# Substitutions in a minibinder against a Pseudomonas DUF2635 domain-containing protein

The target is a DUF2635 domain-containing protein from Pseudomonas.

Target sequence: MTKRITVRPAAGRAVPDPDAGDLLPGAGREVPDNAYWRRRLADGDITVETPTKTAKAVNPEEPK

Starting binder sequence: SYERLAKIEMKKAVKKHPKYKKIFKSHYKVFQSLLNILKSIPSPKERRIKRKRIIDNLKDMHDIQLEKIPKKEKEARKSLRKMLRIDVLALLQQ

A model of the two together, with the target as the first chain:
Amino acid sequence: MTKRITVRPAAGRAVPDPDAGDLLPGAGREVPDNAYWRRRLADGDITVETPTKTAKAVNPEEPK
Amino acid sequence: SYERLAKIEMKKAVKKHPKYKKIFKSHYKVFQSLLNILKSIPSPKERRIKRKRIIDNLKDMHDIQLEKIPKKEKEARKSLRKMLRIDVLALLQQ
Repeated sequence: MTKRITVRPAAGRAVPDPDAGDLLPGAGREVPDNAYWRRRLADGDITVETPTKTAKAVNPEEPK
Repeated sequence: SYERLAKIEMKKAVKKHPKYKKIFKSHYKVFQSLLNILKSIPSPKERRIKRKRIIDNLKDMHDIQLEKIPKKEKEARKSLRKMLRIDVLALLQQ
């Protein structure tokens, strides 16, 4: 089970998503909290959005 | 052109190593998206700066994709590395 974080590209940054096979959209996407995405954060390519509280039917994120 | 060769090489990799098809297609699609961004930049000065950043980001993505192919699968890994070389050449032409 992979923990997920919601991320957005920093201004002017083209950020690859290797699993989706596209670039991270400006509106953001829920992605795995893994070494790749942590490196994007450390390099200033993305920002992490405040975690959304988990409720059963209430978390309607559109990842792609 | 290297852009045309990039598609051909991706298709060869998929045909030769179908169990890694998803990896090859994802790699190619990311390259294609980055190339389109580079093509959209009208200023030659800004394009040169963005080109370097785009190539570095493609290489970081490539390293992640390469790690998904077991080291014993040497021919599949060679195919992915060849894709990167052609992708980088295509980006350098922009």

All structures and binding outcomes here come from computation, and none has been measured.

## S33V

S33V weakens predicted binding relative to the starting design, which serves as parent until a variant improves on it. S33, on binder helix 2, rests against target L23. Valine might seem a natural partner for leucine, but the variant cannot be placed on the target with confidence. Its branched side chain may fit this helical site poorly, and serine stays.

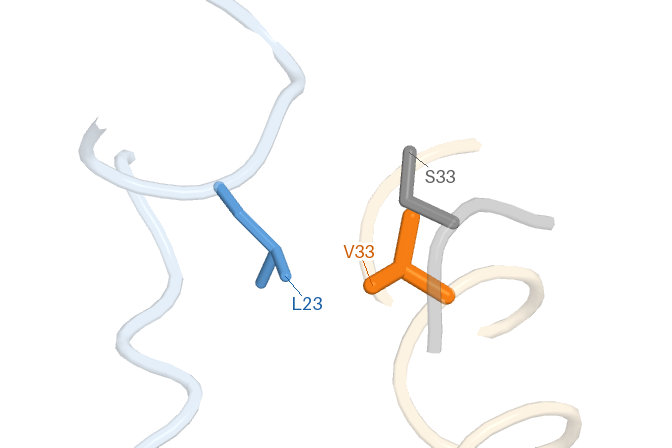
S33V beside target L23, with the old side chain in gray, the new one in orange and the target's residues in blue. The close-ups each come from a single predicted structure, whose polar contacts are dashed; the text goes by what most predictions agree on, which may be fewer bonds.

## N57W

The N57W variant is likely to bind far less avidly than the parent. N57, on binder helix 3, hydrogen-bonds to the backbone of target A14 and lies against target P16. With tryptophan, no reliable binding mode emerges, which suggests that the large ring cannot fit where the small amide sits. N57 is kept.

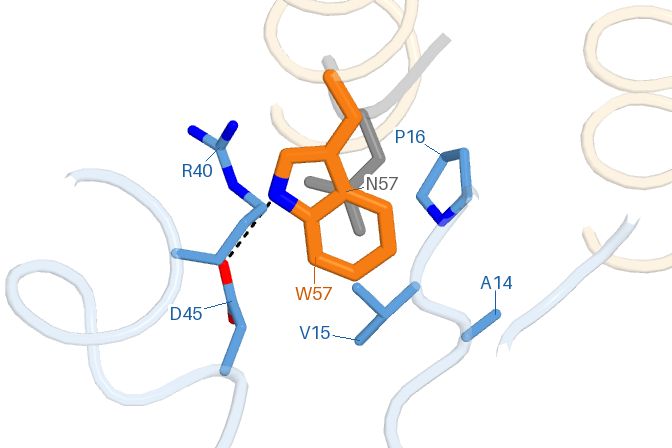
N57W among target A14, V15, P16, R40 and D45.

## S26V

Predicted affinity following S26V is about the same as the parent's. The serine, on helix 2, only grazes target P18, D19 and G21. Valine settles against G21, while binder Q65 loses its packing with target P18. These changes may offset each other or simply matter little, and the substitution is not carried forward.

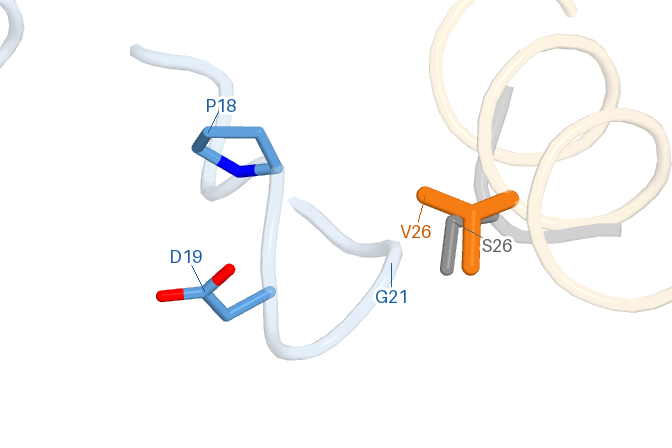
S26V near target P18, D19 and G21.

## V30Y

V30Y greatly weakens modelled binding. Binder V30 nestles against P16, G21 and D22 of a target loop, and the tyrosine variant has no dependable placement. The loop probably approaches helix 2 too closely here to admit an aromatic ring, so the parent keeps its valine.

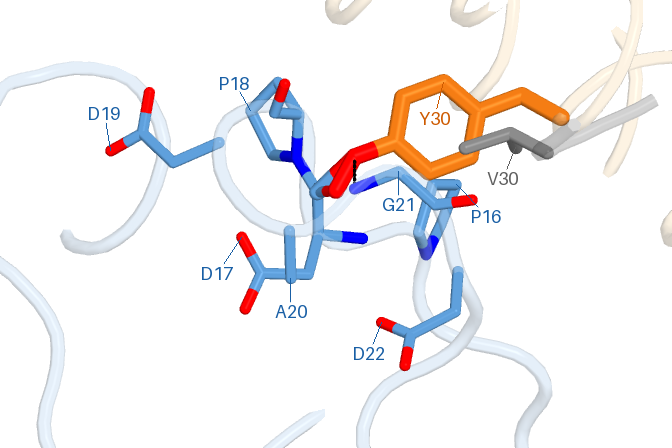
V30Y with the target loop from P16 to D22.

## Q65M

The Q65M variant is expected to bind far more avidly than the parent, and it becomes the new parent. Q65, on helix 3, touches target P18 and hydrogen-bonds to its backbone. Methionine keeps the contact and gives up the bond. A flexible, nonpolar side chain plausibly suits the proline ring better than an amide, which is costly to remove from water.

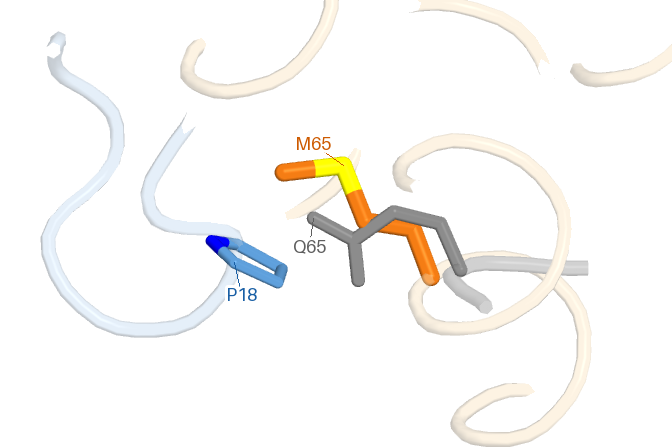
Q65M beside target P18.

## V30Y with M65 in place

Computed affinity following V30Y decreases sharply against the new parent too. Valine's fit against target P16, G21 and D22 again gives way to an uncertain complex. The gain at binder position 65 evidently does not compensate for tyrosine here, and V30 stays.

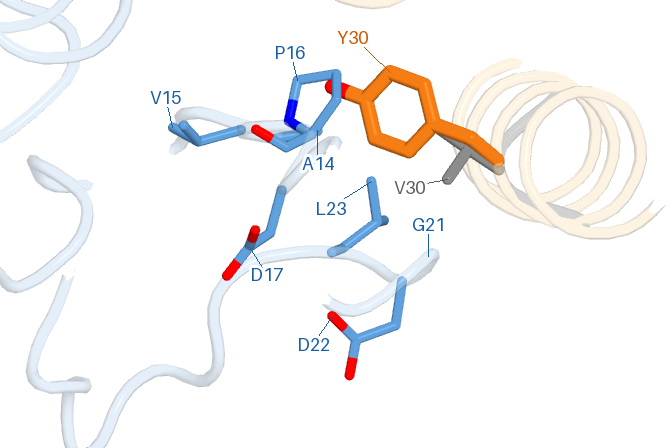
V30Y laid onto the parent's pose, with target A14 to D17 and G21 to L23.

## K29R and L34V

Together, K29R and L34V strengthen predicted binding, and both are carried forward. On helix 2, K29 only brushes target G21, whereas arginine hydrogen-bonds to the backbone of target A20 and G21. Binder V34 meets target L23, as the leucine does. Either the new bonds or the smaller hydrophobic side chain could help, and this variant does not separate them.

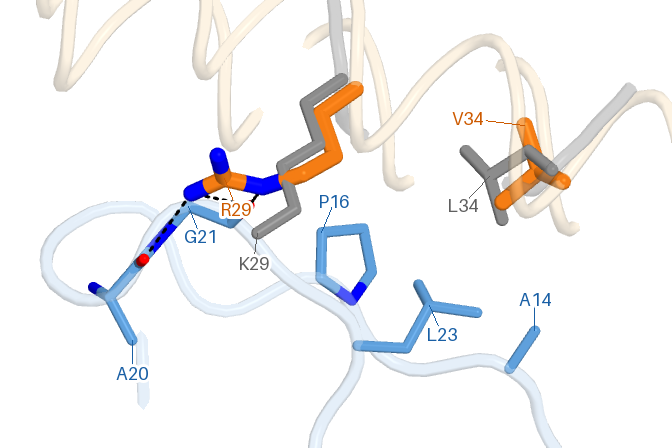
K29R and L34V with target A14, P16, A20, G21 and L23.

## R29T

The R29T variant is likely to bind about as well as the parent. Threonine loses the hydrogen bonds to target A20 and G21 and scarcely reaches G21, while binder R53 stops leaning on target R13. The bonds from R29 thus appear dispensable, which hints that L34V contributes to the preceding gain. The parent is unchanged.

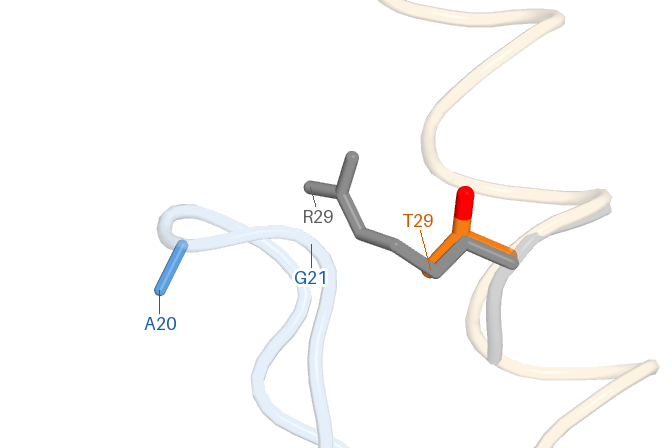
R29T next to target A20 and G21.

## V34I and M65N

Predicted affinity following V34I and M65N decreases greatly, and neither is kept. Binder I34 preserves the contact with target L23, but N65 hardly reaches target P18. A new contact between binder N57 and target R40 does not make up the difference. Losing methionine's cover of the proline is the likelier cause, although isoleucine may share the blame.

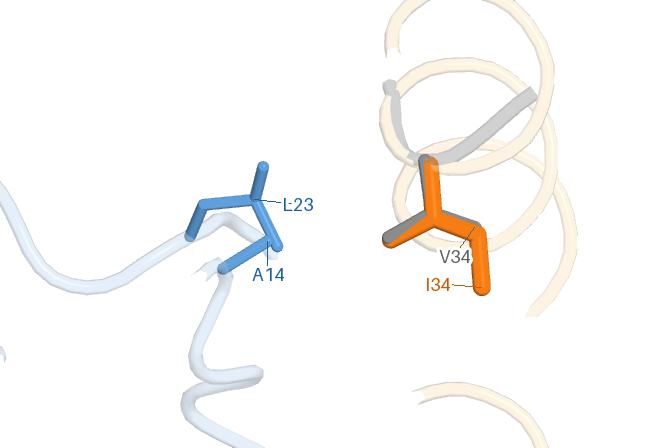
V34I beside target A14 and L23.

## R29Q and N57W

R29Q with N57W greatly weakens computed binding, so the parent stands. In the parent, R29 bonds to the backbone of target A20 and G21, while N57 touches target P16 and hydrogen-bonds to target D45. The variant yields no trustworthy arrangement. Since N57W is damaging alone and position 29 tolerates threonine, tryptophan is the main suspect.

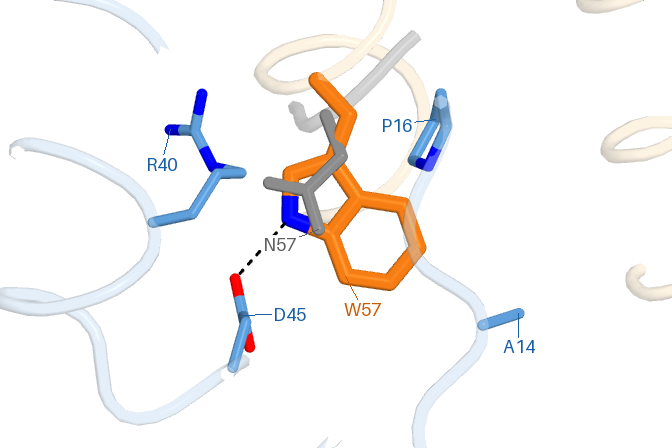
N57W with target A14, P16, R40 and D45.

## M65E

The M65E variant is expected to bind far less avidly than the parent and is dropped. Methionine lies against target P18, whereas glutamate makes no lasting contact with the target. This single substitution shows how much position 65 matters. A carboxylate probably prefers water to the proline ring, and it may also be repelled by target D19.

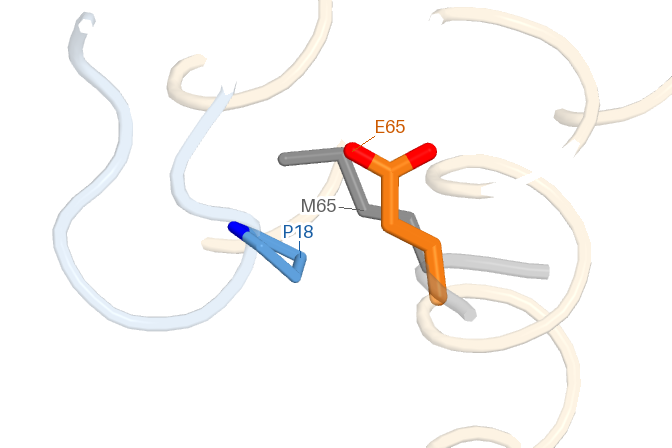
M65E beside target P18.

## M61W

Modelled affinity following M61W decreases steeply. M61, on helix 3, spans target P16 and P18, and with tryptophan the binder finds no convincing position. Hydrophobicity alone seems insufficient: methionine can bend to fit between the prolines, while a rigid indole may crowd them. M61 is retained.

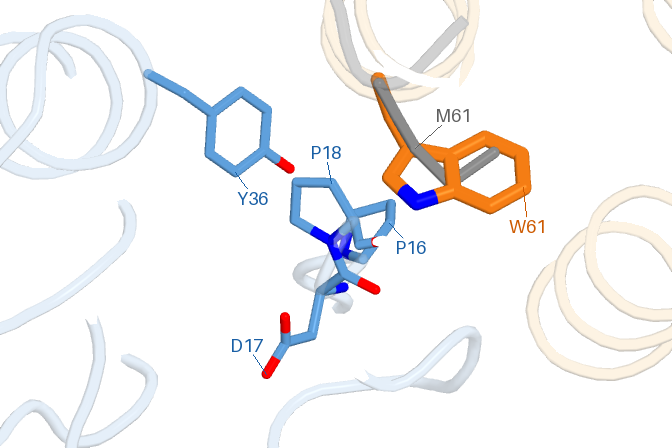
M61W among target P16, D17, P18 and Y36.

## R53K and M65D

R53K with M65D greatly weakens predicted binding, and both are discarded. Binder R53 rests against target R13 despite their like charges and forms a salt bridge with target D45. Lysine stays near R13 without packing against it and bridges to target D43 as well as D45. Binder D65, meanwhile, only skims target P18. The resemblance to M65E points to the aspartate, though the lysine's effect is not isolated.

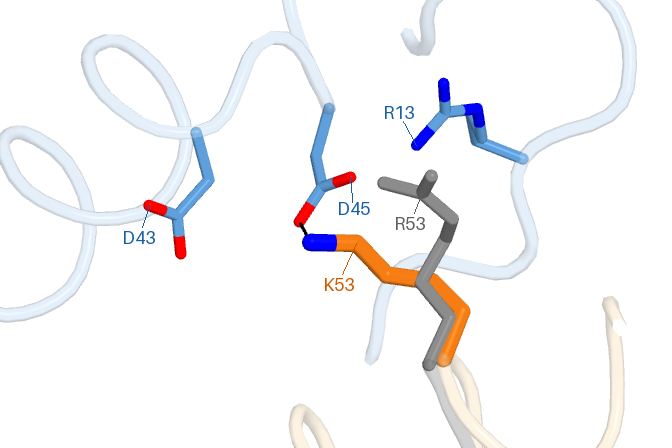
R53K with target R13, D43 and D45.

## M61V and K68N

The variant carrying M61V and K68N is likely to bind far less avidly than the parent and is set aside. In the parent, M61 covers target P16 and P18, and K68 forms a salt bridge with target D19. The variant's placement is too uncertain to read contacts from. Both replacements are shorter and asparagine lacks the charge, so either or both could be responsible.

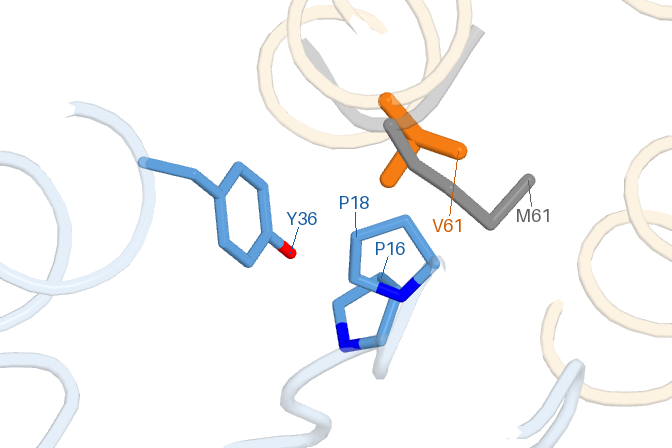
M61V near target P16, P18 and Y36.

## I64V

Predicted affinity following I64V increases, and this variant becomes the parent. Both isoleucine and valine sit against target P18 and Y36 from helix 3, so the contacts do not explain the gain. One possibility is that a side chain shorter by one carbon lets the helix seat more comfortably.

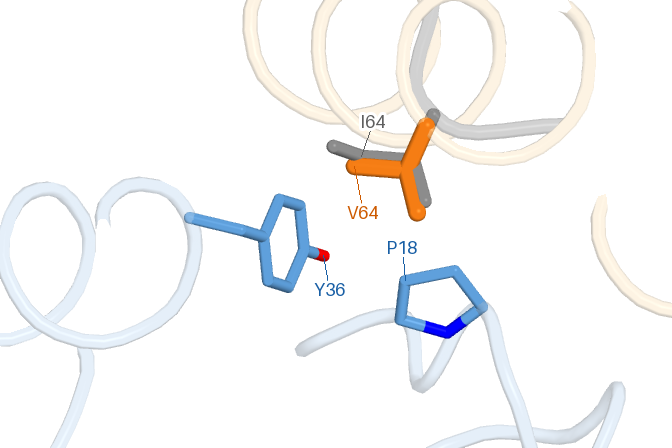
I64V with target P18 and Y36.

## R29K

R29K leaves computed binding essentially unchanged. Arginine's hydrogen bond to the backbone of target G21 gives way to glancing contact with target G21 and D22, and binder D60 comes near the like charge of target D43. As with threonine, position 29 seems to contribute little. The parent keeps R29.

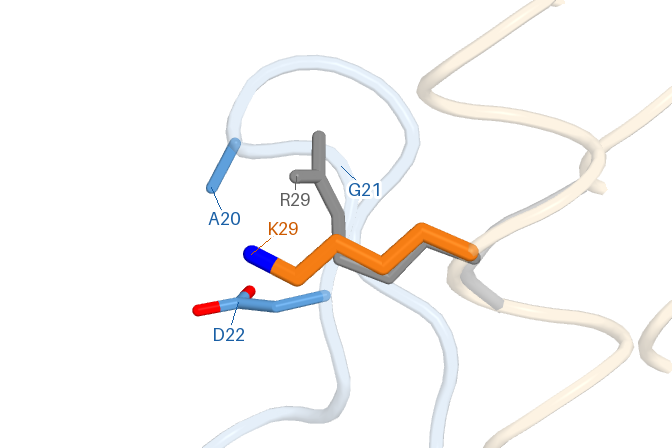
R29K beside target A20, G21 and D22.

## K50Q and K68R

The variant with K50Q and K68R is likely to bind about as well as the parent, and neither is adopted. Glutamine loses the hydrogen bond from binder K50 to the backbone of target G12. R68 reproduces lysine's salt bridge with target D19 and its bond to the backbone of target P18. Unless opposing effects cancel, the G12 bond is expendable and either positive residue serves at 68.

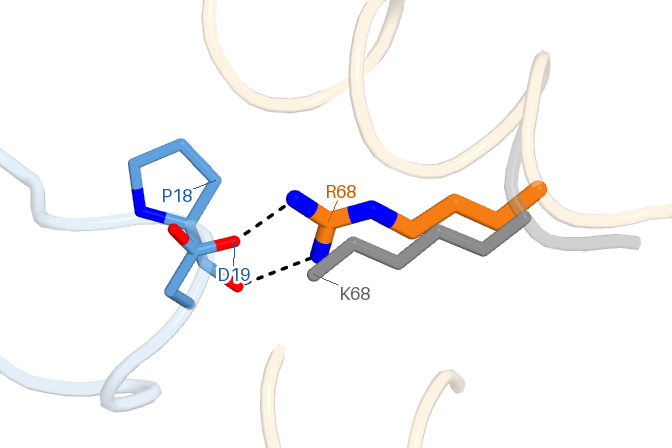
K68R next to target P18 and D19.

## R29D and R53W

Modelled affinity following R29D and R53W decreases, and the parent stands. Aspartate loses the hydrogen bond to target G21. Tryptophan removes the like-charge pairing with target R13, lies against target R13, A14 and D45, and hydrogen-bonds to D45. Those added contacts bring no net benefit. Binder D29 may be unwelcome near the target's acidic loop, or W53 may carry a cost of its own.

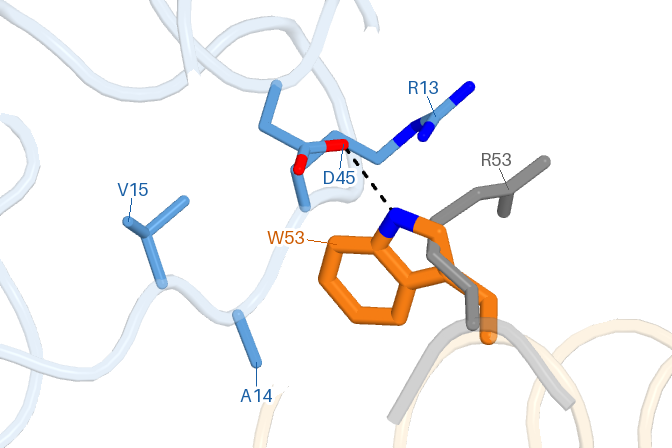
R53W among target R13, A14, V15 and D45.

## D60Y

D60Y weakens predicted binding and is not kept. D60, on helix 3, contacts Y36, R39 and R40 of the target helix and forms salt bridges with the arginines. Tyrosine touches the same residues but cannot pair with their charges. That loss probably outweighs the salt bridge gained between binder R53 and target D45.

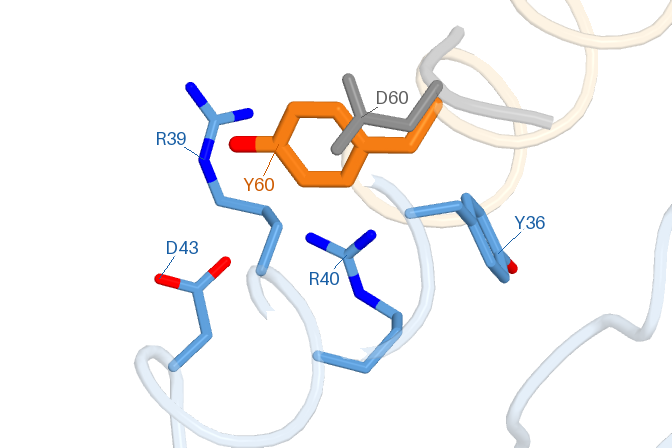
D60Y with target Y36, R39, R40 and D43.

## The design with K29R, L34V, I64V and Q65M

The best design of the series carries K29R, L34V, I64V and Q65M. It is predicted to bind far more strongly than the starting design, and its interface is modelled with confidence.

Final binder sequence: SYERLAKIEMKKAVKKHPKYKKIFKSHYRVFQSVLNILKSIPSPKERRIKRKRIIDNLKDMHDVMLEKIPKKEKEARKSLRKMLRIDVLALLQQ

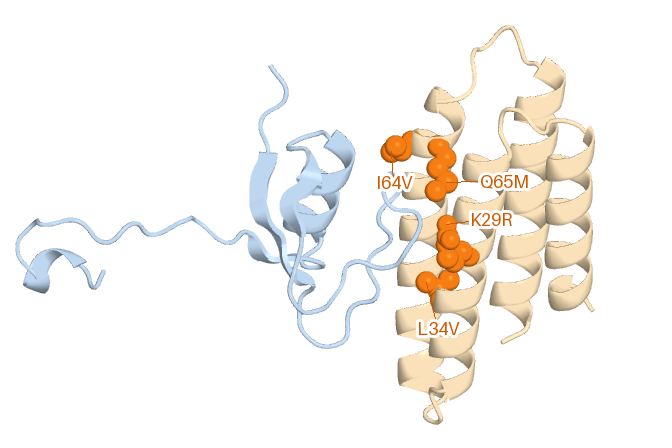
The whole final complex, with the target in pale blue, the binder in pale orange and the side chains that differ from the start as orange spheres.

## What this target wants from a binder

The predictions favor closely fitted, aliphatic side chains around target P16 and P18. The clearest preference is methionine at binder position 65: glutamine and glutamate fare far worse, as do the paired variants containing asparagine or aspartate. V30 and M61 complete this patch, and valine is preferred to isoleucine at 64, against target P18 and Y36. Beside target L23, serine is preferred to valine at 33, while the support for V34 comes only from a paired substitution.

Around this core, the predictions favor the small, polar N57 and a negative charge at 60, facing target R39 and R40. A positive residue at 68, facing target D19, appears worth keeping, although it is never varied alone. Binder positions 26 and 29, and probably 50, allow more freedom, with some doubt over an acidic residue at 29.

The substitutions to avoid are large aromatics at binder positions 30, 57 and 61, polar or acidic residues at 65, and loss of the charge at 60. Shortening 61 and 68 together is also strongly disfavored. Across these predictions, the size and polarity of side chains near the target's prolines appear to matter more than extra hydrogen bonds at the edge of the site.